# Designing a minibinder against an Anaerolineae nucleotidyltransferase

A tryptophan in one of the target's loops was the most distinctive residue of this site, with side chains from all three helices of a 76-residue minibinder gathered around its loop. The target was a nucleotidyltransferase family protein from an Anaerolineae bacterium. All structures and outcomes here were computed, not measured.

Target sequence: MKTQTNVGLGIADIIGNKRDEVLALANKHGAYNVRVFGSVARNEAMPNSDVDFLVEWDFARISPWGGAGLDIELRELLGRSVDVVTIEDLHPLMRSSVLEEAITL

Starting binder: SMSPKEQRYRGFQAIKQNAKYAPDSEEGDELKEILDEYLELIQDYIENGGDLEELLEELIELIEEAAEIIDKIFNN

Modelled complex:
């Protein structure tokens, strides 16, 4: 029994075989505990959907411009817009639902 | 007290999150333009090099400009 007709794009479609490259870019920029949330995590992504990443930062290692380089390089790697946030960056009302749906890479 | 890197991080995130969730408005459009400029400056530095201190000053100016617009969104 399959539900293939109601499924949008998910991690396998969007990240695919680039998981190790995503993790390497995150580490390069001082990010760790990398998770995906949002439409990609729910298998609801459209072909042009953003990819939402939940991370933690090591501020001793973050780039001088405040981590934006990771957003840029992930966008280049994945060919689509990304959003890189911590749990503290999220609106308080979103935090529990994001934590519930987030998938560790 | 926050380090300069942490201050820039929080400024960047404020721009990004408020641009993403801003209502259809002139203020929201201005935030999106500031976000685009912020990222373009960093991309240009990564690709072409330049003066890092000058880049960081420009980024702080964008963060400050965005803070005024964000204040309008919440305190108008």
């Amino acid at each position: 029994m399959k539900t293939q007709t109601n499924v949008g794009l998910g991690i396998a479609d969007i990240i695919g075989n680039k998981r190790d490259e995503v993790l390497a870019l995150a580490n390069k920029h001082g990010a760790y505990n990398v998770r995906v949330f949002g439409s990609v995590a729910r298998n609801e992504a459209m072909p042009n959907s953003d990819v939402d990443f939940l991370v933690e930062w090591d501020f001793a290692r973050i780039s001088p411009w405040g981590g934006a380089g990771l957003d840029i390089e992930l966008r280049e790697l994945l060919g689509r817009s990304v959003d890189v946030v911590t749990i503290e960056d999220l609106h308080p009302l979103m935090r529990s639902s994001v934590l519930e749906e987030a998938i560790t890479l | 007290s926050m380090s300069p890197k942490e201050q820039r991080y929080r400024g960047f995130q404020a721009i990004k999150q408020n641009a993403k969730y801003a209502p259809d408005s002139e203020e929201g459009d201005e935030l999106k333009e500031i976000l685009d400029e912020y990222l373009e400056l960093i991309q240009d530095y990564i690709e072409n090099g330049g003066d890092l201190e000058e880049l960081l000053e420009e980024l702080i100016e964008l963060i400050e400009e965005a803070a005024e617009i964000i204040d309008k969104i919440f305190n108008n």

At the start, binder helices 2 and 3 surrounded target Trp65. Helix 1 ran from target Phe59 and Ile62 to the acidic Asp71, Asp83 and Asp89. Each design swapped one or two binder residues in the template, meaning the best design up to that point, and was compared with it.

## Design 1: Lys5 to Arg

Lys5, in helix 1, hydrogen-bonded to the backbone of target Ile62 and lay against Ile62 and Pro64. The Arg variant probably bound about as strongly, by prediction, and the template stayed. Arginine made the same contacts, as might be expected of another long, positive side chain.

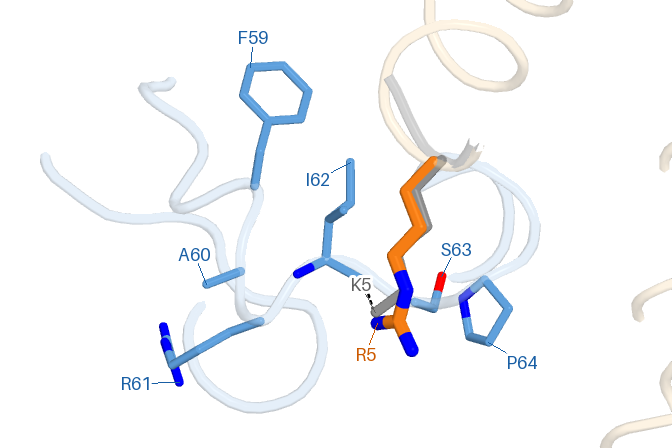
Lys5 to Arg beside target Ile62 and Pro64, with the old side chain gray, the new one orange and target residues blue. Only one of the repeated predictions is pictured each time, with dashes for its possible hydrogen bonds; the text follows the consensus of the predictions, so the two can differ.

## Design 2: Tyr9 to Trp and Tyr21 to Asp

Both sat in helix 1. Tyr9 hydrogen-bonded to target Trp57 and Asp89 and nestled against Phe59, Ile62 and Gly66, while Tyr21 only grazed target Met94. With these swaps, the complex was predicted to form far less readily. Trp9 kept the nonpolar contacts but neither hydrogen bond, Asp21 made no lasting contact, and binder Leu55 lost target Trp65. The missing tyrosine hydroxyl at position 9 was a plausible cause, though not an isolated one.

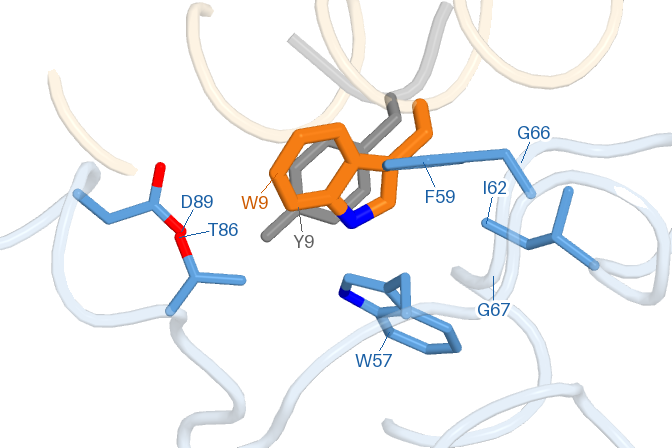
Tyr9 to Trp among target Trp57, Phe59, Ile62 and Asp89.

## Design 3: Ile42 to Tyr

Ile42, in helix 2, rested on target Trp65 and Ile72. Taken alone, the Tyr variant was expected to bind less tightly than the template. Tyrosine added contact with target Gly69 and a hydrogen bond to Glu73. Binder Tyr38 gained contact with target Trp65, but binder Lys5 lost Pro64. The larger ring may have shifted how the binder sat.

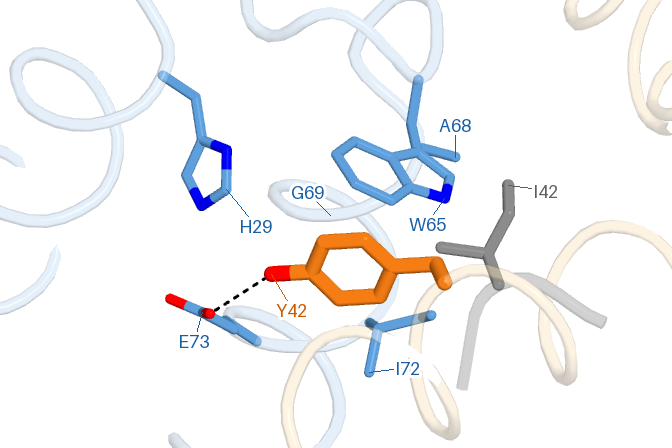
Ile42 to Tyr near target Trp65, Gly69, Ile72 and Glu73.

## Design 4: Gln17 to Tyr

Gln17, in helix 1, hydrogen-bonded to target Asp83. The swap probably left the modelled binding just as tight, and it was not kept. Tyrosine gave up that bond and merely brushed target Asp89 and His91, suggesting that the bond mattered little.

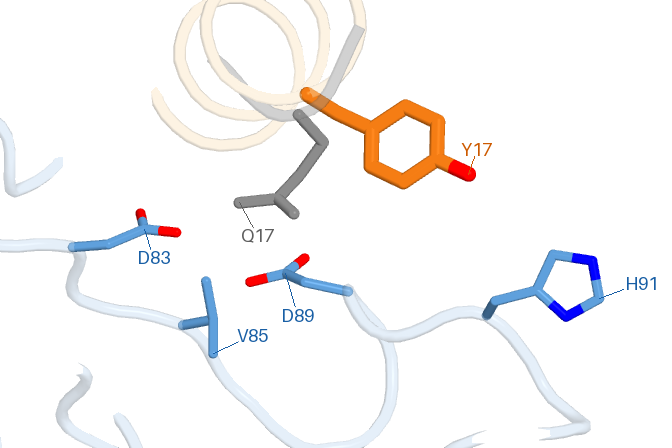
Gln17 to Tyr near target Asp83, Asp89 and His91.

## Design 5: Gln13 to Lys

Gln13, in helix 1, hydrogen-bonded to the backbone of target Val84 and leaned on Asp89. Lysine here weakened predicted binding. It kept the backbone bond and formed a salt bridge with Asp89, so the contacts did not explain the loss.

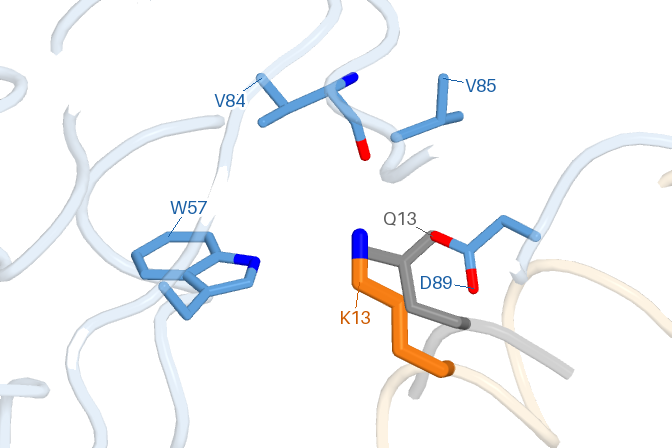
Gln13 to Lys beside target Val84 and Asp89.

## Design 6: Glu6 to Ser and Tyr38 to Met

Glu6, in helix 1, lay against target Phe59. Tyr38, in helix 2, hydrogen-bonded to the backbone of target Trp65 and touched Ala68. The computed effect of the pair was to reduce binding. Ser6 scarcely reached Phe59, Met38 held no stable contact, and binder Gln13 slipped off target Asp89. Methionine has no hydroxyl to offer the backbone, which may have contributed.

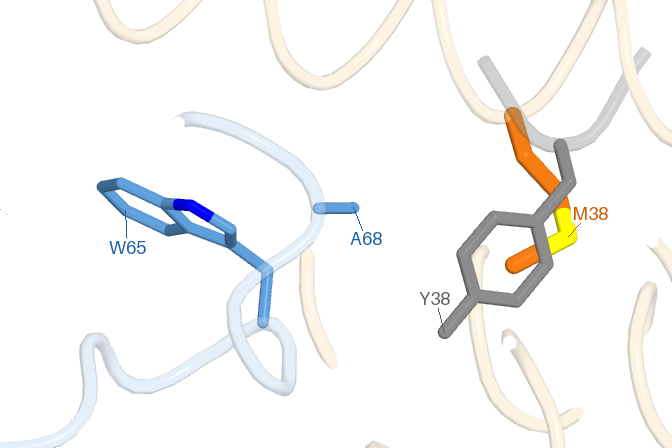
Tyr38 to Met near target Trp65 and Ala68.

## Design 7: Lys5 to Leu and Tyr45 to Met

Lys5 held the target's Ile62 backbone and touched Pro64, while Tyr45, in helix 2, rested on target Trp65. This variant was predicted to bind about as strongly, so the template stood. Leu5 lost the hydrogen bond but lay against target Phe59, Ile62 and Pro64, and Met45 still met Trp65. Binder Tyr9 lost target Ile62, and binder Tyr38 lost its backbone bond. The added nonpolar contact perhaps offset these losses.

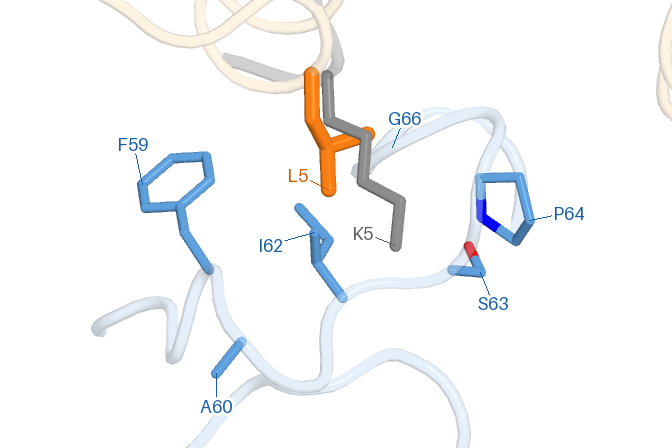
Lys5 to Leu beside target Phe59, Ile62 and Pro64.

## Design 8: Leu39 to Ala

Leu39, in helix 2, sat against target Ile72. Upon the swap, the modelled complex formed less readily. Alanine still touched Ile72, but its lone methyl group presumably covered less of that hydrophobic side chain.

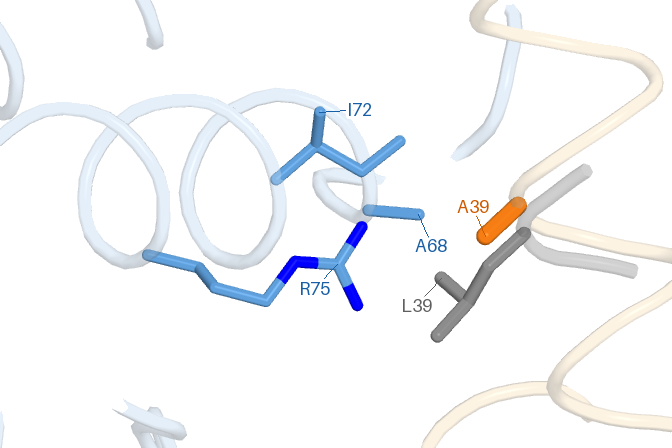
Leu39 to Ala near target Ala68, Ile72 and Arg75.

## Design 9: Tyr9 to Leu and Phe12 to Trp

Tyr9 bridged target Trp57 and Asp89, and Phe12, also in helix 1, lay on target Ala68 and Asp71. This variant was expected to bind less tightly than the template. Leu9 kept target Trp57, Phe59 and Ile62 but made no hydrogen bonds, while Trp12 added contact with Gly67 and a bond to Asp71. At target Trp65, binder Leu56 gained contact, Leu55 lost it and Tyr38 lost its bond. Removing the Tyr9 hydroxyl again coincided with a loss, though either swap could have been responsible.

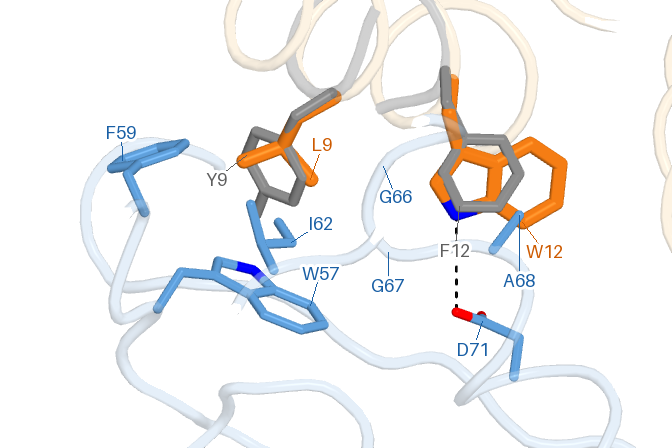
Tyr9 to Leu and Phe12 to Trp near target Trp57, Phe59, Ala68 and Asp71.

## Design 10: Lys5 to Gln and Lys16 to Tyr

Lys5 contacted target Ile62 and Pro64. Lys16, further along helix 1, formed salt bridges with target Asp71 and Asp83 and bonded to the Val84 backbone. Together, the swaps left predicted binding far weaker. Gln5 only rested on Ile62, and Tyr16 only hydrogen-bonded to Asp83. Removing the positive charge between two aspartates was probably costly, though Gln5 may have shared the blame.

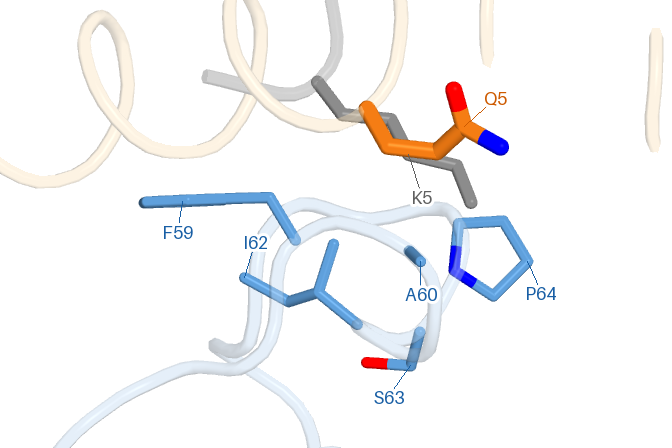
Lys5 to Gln beside target Ile62 and Pro64.

## Design 11: Asn75 to Arg

Asn75, near the end of helix 3, had no lasting contact with the target. Arginine here left computed binding essentially as it was, and was not kept. It found no partner either, which likely explained the lack of effect.

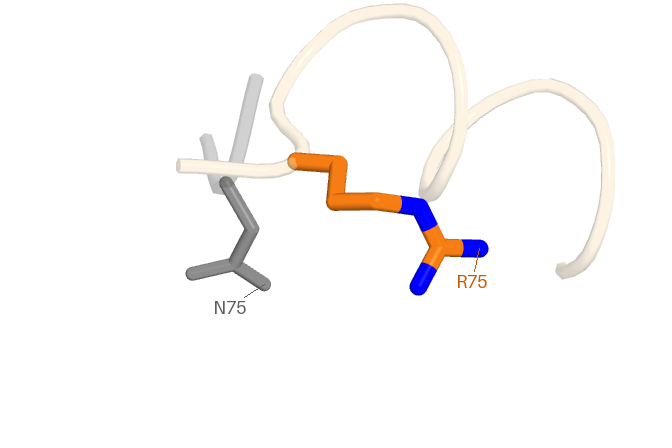
Asn75 to Arg, with no target residue near enough to be drawn.

## Design 12: Ile42 to Tyr and Leu59 to Tyr

Ile42 touched target Trp65 and Ile72, and Leu59, in helix 3, also met Trp65. The predicted effect was to reduce binding. Tyr42 again reached target Gly69 and Glu73, Tyr59 stayed on Trp65, and binder Lys5 again lost Pro64. Tyr42 had been unfavorable alone, and the second ring did not rescue it.

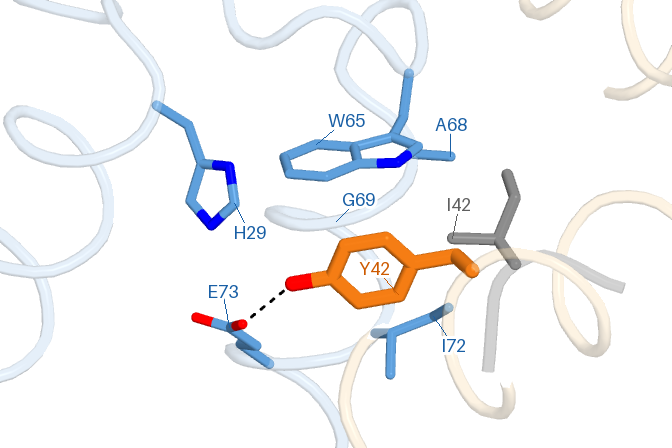
Ile42 to Tyr near target Trp65, Ile72 and Glu73.

## Design 13: Arg8 to Tyr and Ile42 to Val

Arg8, in helix 1, hydrogen-bonded to the backbone of target Pro64, and Ile42 lay on target Trp65 and Ile72. The variant was predicted to bind more strongly and became the template. Tyr8 traded the bond for contact with Trp65, and Val42 added target Ala68. An extra ring against the tryptophan and a smaller neighbor may have fitted more snugly, though neither swap was tried alone. Binder Lys5 lost target Pro64 here too, so that loss alone was unlikely to explain the Tyr42 results.

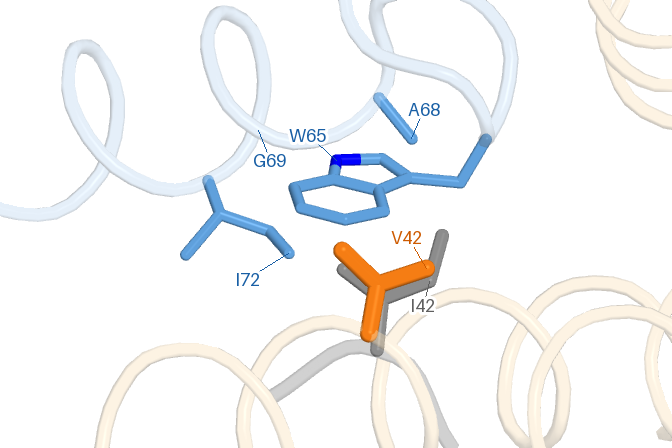
Ile42 to Val among target Trp65, Ala68 and Ile72.

## Design 14: Tyr8 to Trp and Lys16 to Met

The new Tyr8 rested on target Trp65, and Lys16 still paired with target Asp71 and Asp83. With both swapped, the modelled complex formed far less readily. Trp8 stayed on Trp65, but the uncharged Met16 touched only target Val84. Binder Phe12 gained target Gly66, while binder Lys5 lost its bond to Ile62 and binder Leu56 lost Pro64. As in design 10, the vanished salt bridges were the likeliest cause, without being isolated.

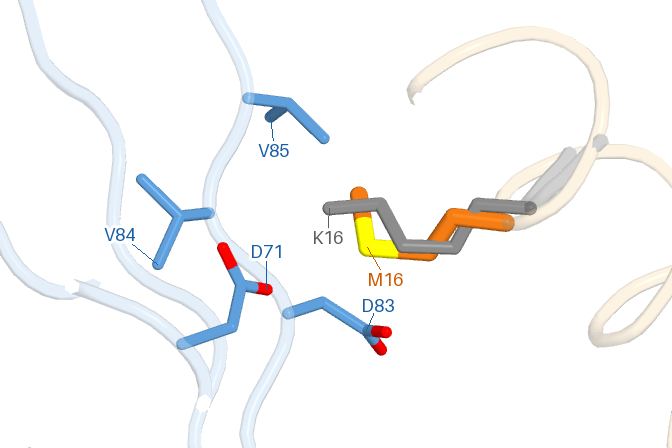
Lys16 to Met near target Asp71, Asp83 and Val84.

## Design 15: Glu6 to Gly and Phe12 to Tyr

Glu6 touched target Phe59, and Phe12 lay on target Ala68 and Asp71. This variant was expected to bind about as tightly as the template, which stayed. Gly6 all but lost Phe59, while Tyr12 kept its contacts and added a hydrogen bond to Asp71. The two effects may have been small, or may have cancelled.

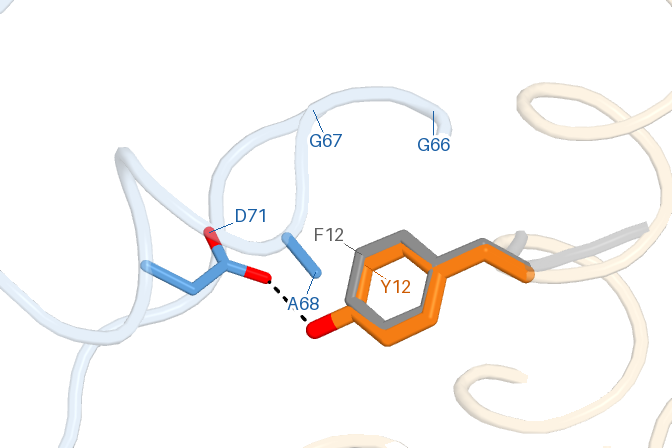
Phe12 to Tyr beside target Ala68 and Asp71.

## Design 16: Gln13 to Asn and Tyr38 to Val

Both old residues hydrogen-bonded to the target's backbone, Gln13 at Val84 and Tyr38 at Trp65. The swaps probably left the binder far weaker in predicted binding. It could not be placed reliably on the target, so its contacts were unknown. Asparagine is shorter than glutamine and valine lacks a hydroxyl, so both anchors may have failed.

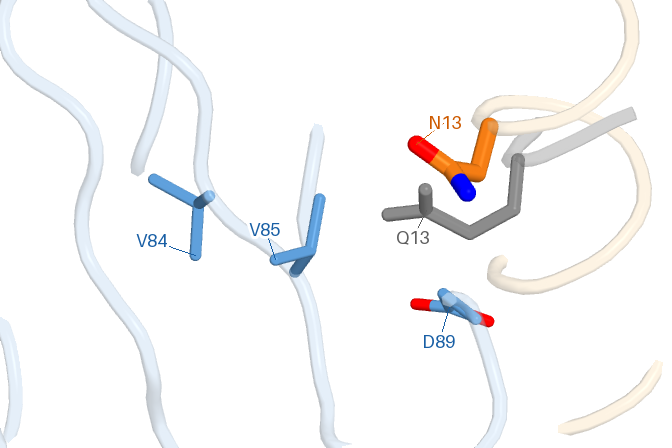
Gln13 to Asn near target Val84, Val85 and Asp89.

## Design 17: Lys5 to Arg

In the template carrying Tyr8 and Val42, Lys5 bonded to the backbone of target Ala60 and Ile62 and lay on Ile62, but no longer on Pro64. Arginine now strengthened predicted binding and was carried forward. It gave up the Ala60 bond, kept Ile62 and regained Pro64. This may explain why the swap had been neutral in design 1, where lysine already reached the proline.

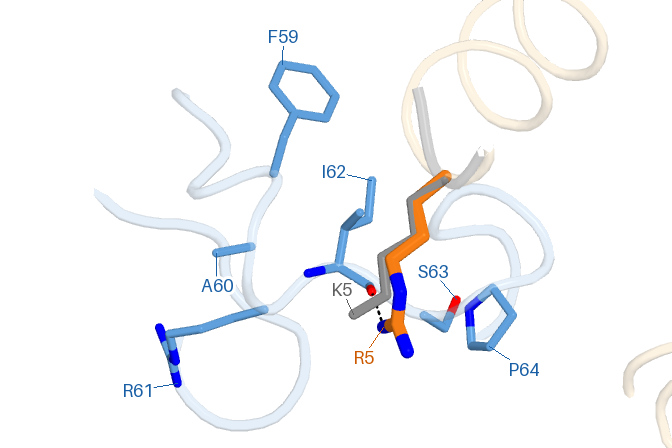
Lys5 to Arg beside target Ala60, Ile62 and Pro64.

## Design 18: Pro23 to Lys and Ile46 to Met

Pro23, in a binder loop, made no lasting target contact, and Ile46, in helix 2, by now only skimmed target Trp65 and Gly69. The computed effect was to improve binding, and both swaps were kept. Lys23 found no partner, whereas Met46 settled against target Gly69 and Glu73. Methionine's longer, flexible chain was the likelier contributor, although an indirect effect of the loop swap could not be excluded.

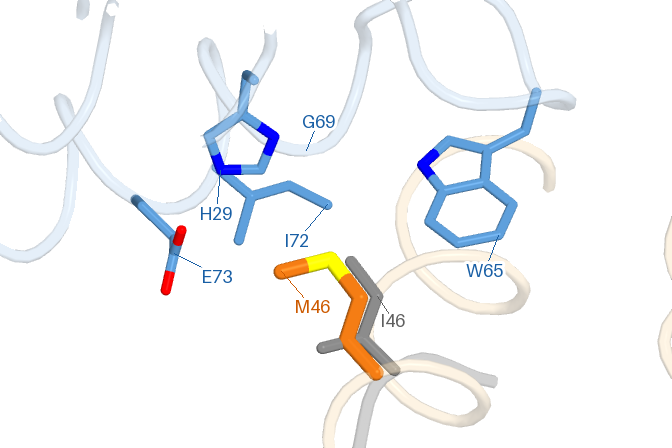
Ile46 to Met near target Trp65, Gly69 and Glu73.

## The final design

Design 18 was the best overall, with a confidently modelled interface and far better predicted binding than the start. It carried Lys5 to Arg, Arg8 to Tyr, Pro23 to Lys, Ile42 to Val and Ile46 to Met.

Final binder: SMSPREQYYRGFQAIKQNAKYAKDSEEGDELKEILDEYLELVQDYMENGGDLEELLEELIELIEEAAEIIDKIFNN

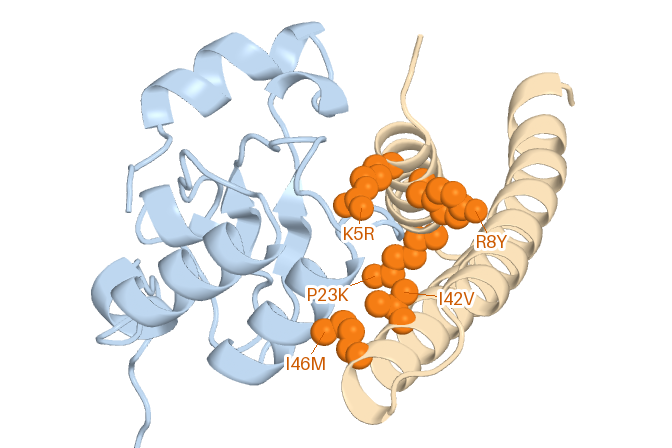
The whole final complex, with the target pale blue, the binder pale orange and side chains that differ from the start as orange spheres.

## What the target wanted from a binder

The predictions favored a hydrophobic collar around target Trp65, made of binder Tyr8, Val42, Tyr45, Leu52, Leu55, Leu56 and Leu59. Position 42 suited a compact, branched side chain. Nearby, the preferred design had leucine at 39 covering target Ile72, methionine at 46 reaching Gly69 and Glu73, and an aromatic ring at 12 over Ala68.

They also favored keeping the binder's polar anchors, though much of that evidence came from paired swaps. Lys16 supplied a positive charge between target Asp71 and Asp83, and Tyr9 a hydroxyl for Asp89. Gln13, Tyr38 and Arg5 bonded to the target's backbone, with Arg5 also lying on Pro64.

The predictions disfavored tyrosine at 42, alanine at 39, lysine at 13, and designs that replaced Tyr9, Lys16 or Tyr38. An added hydrogen bond or salt bridge was not by itself a sign of better predicted binding.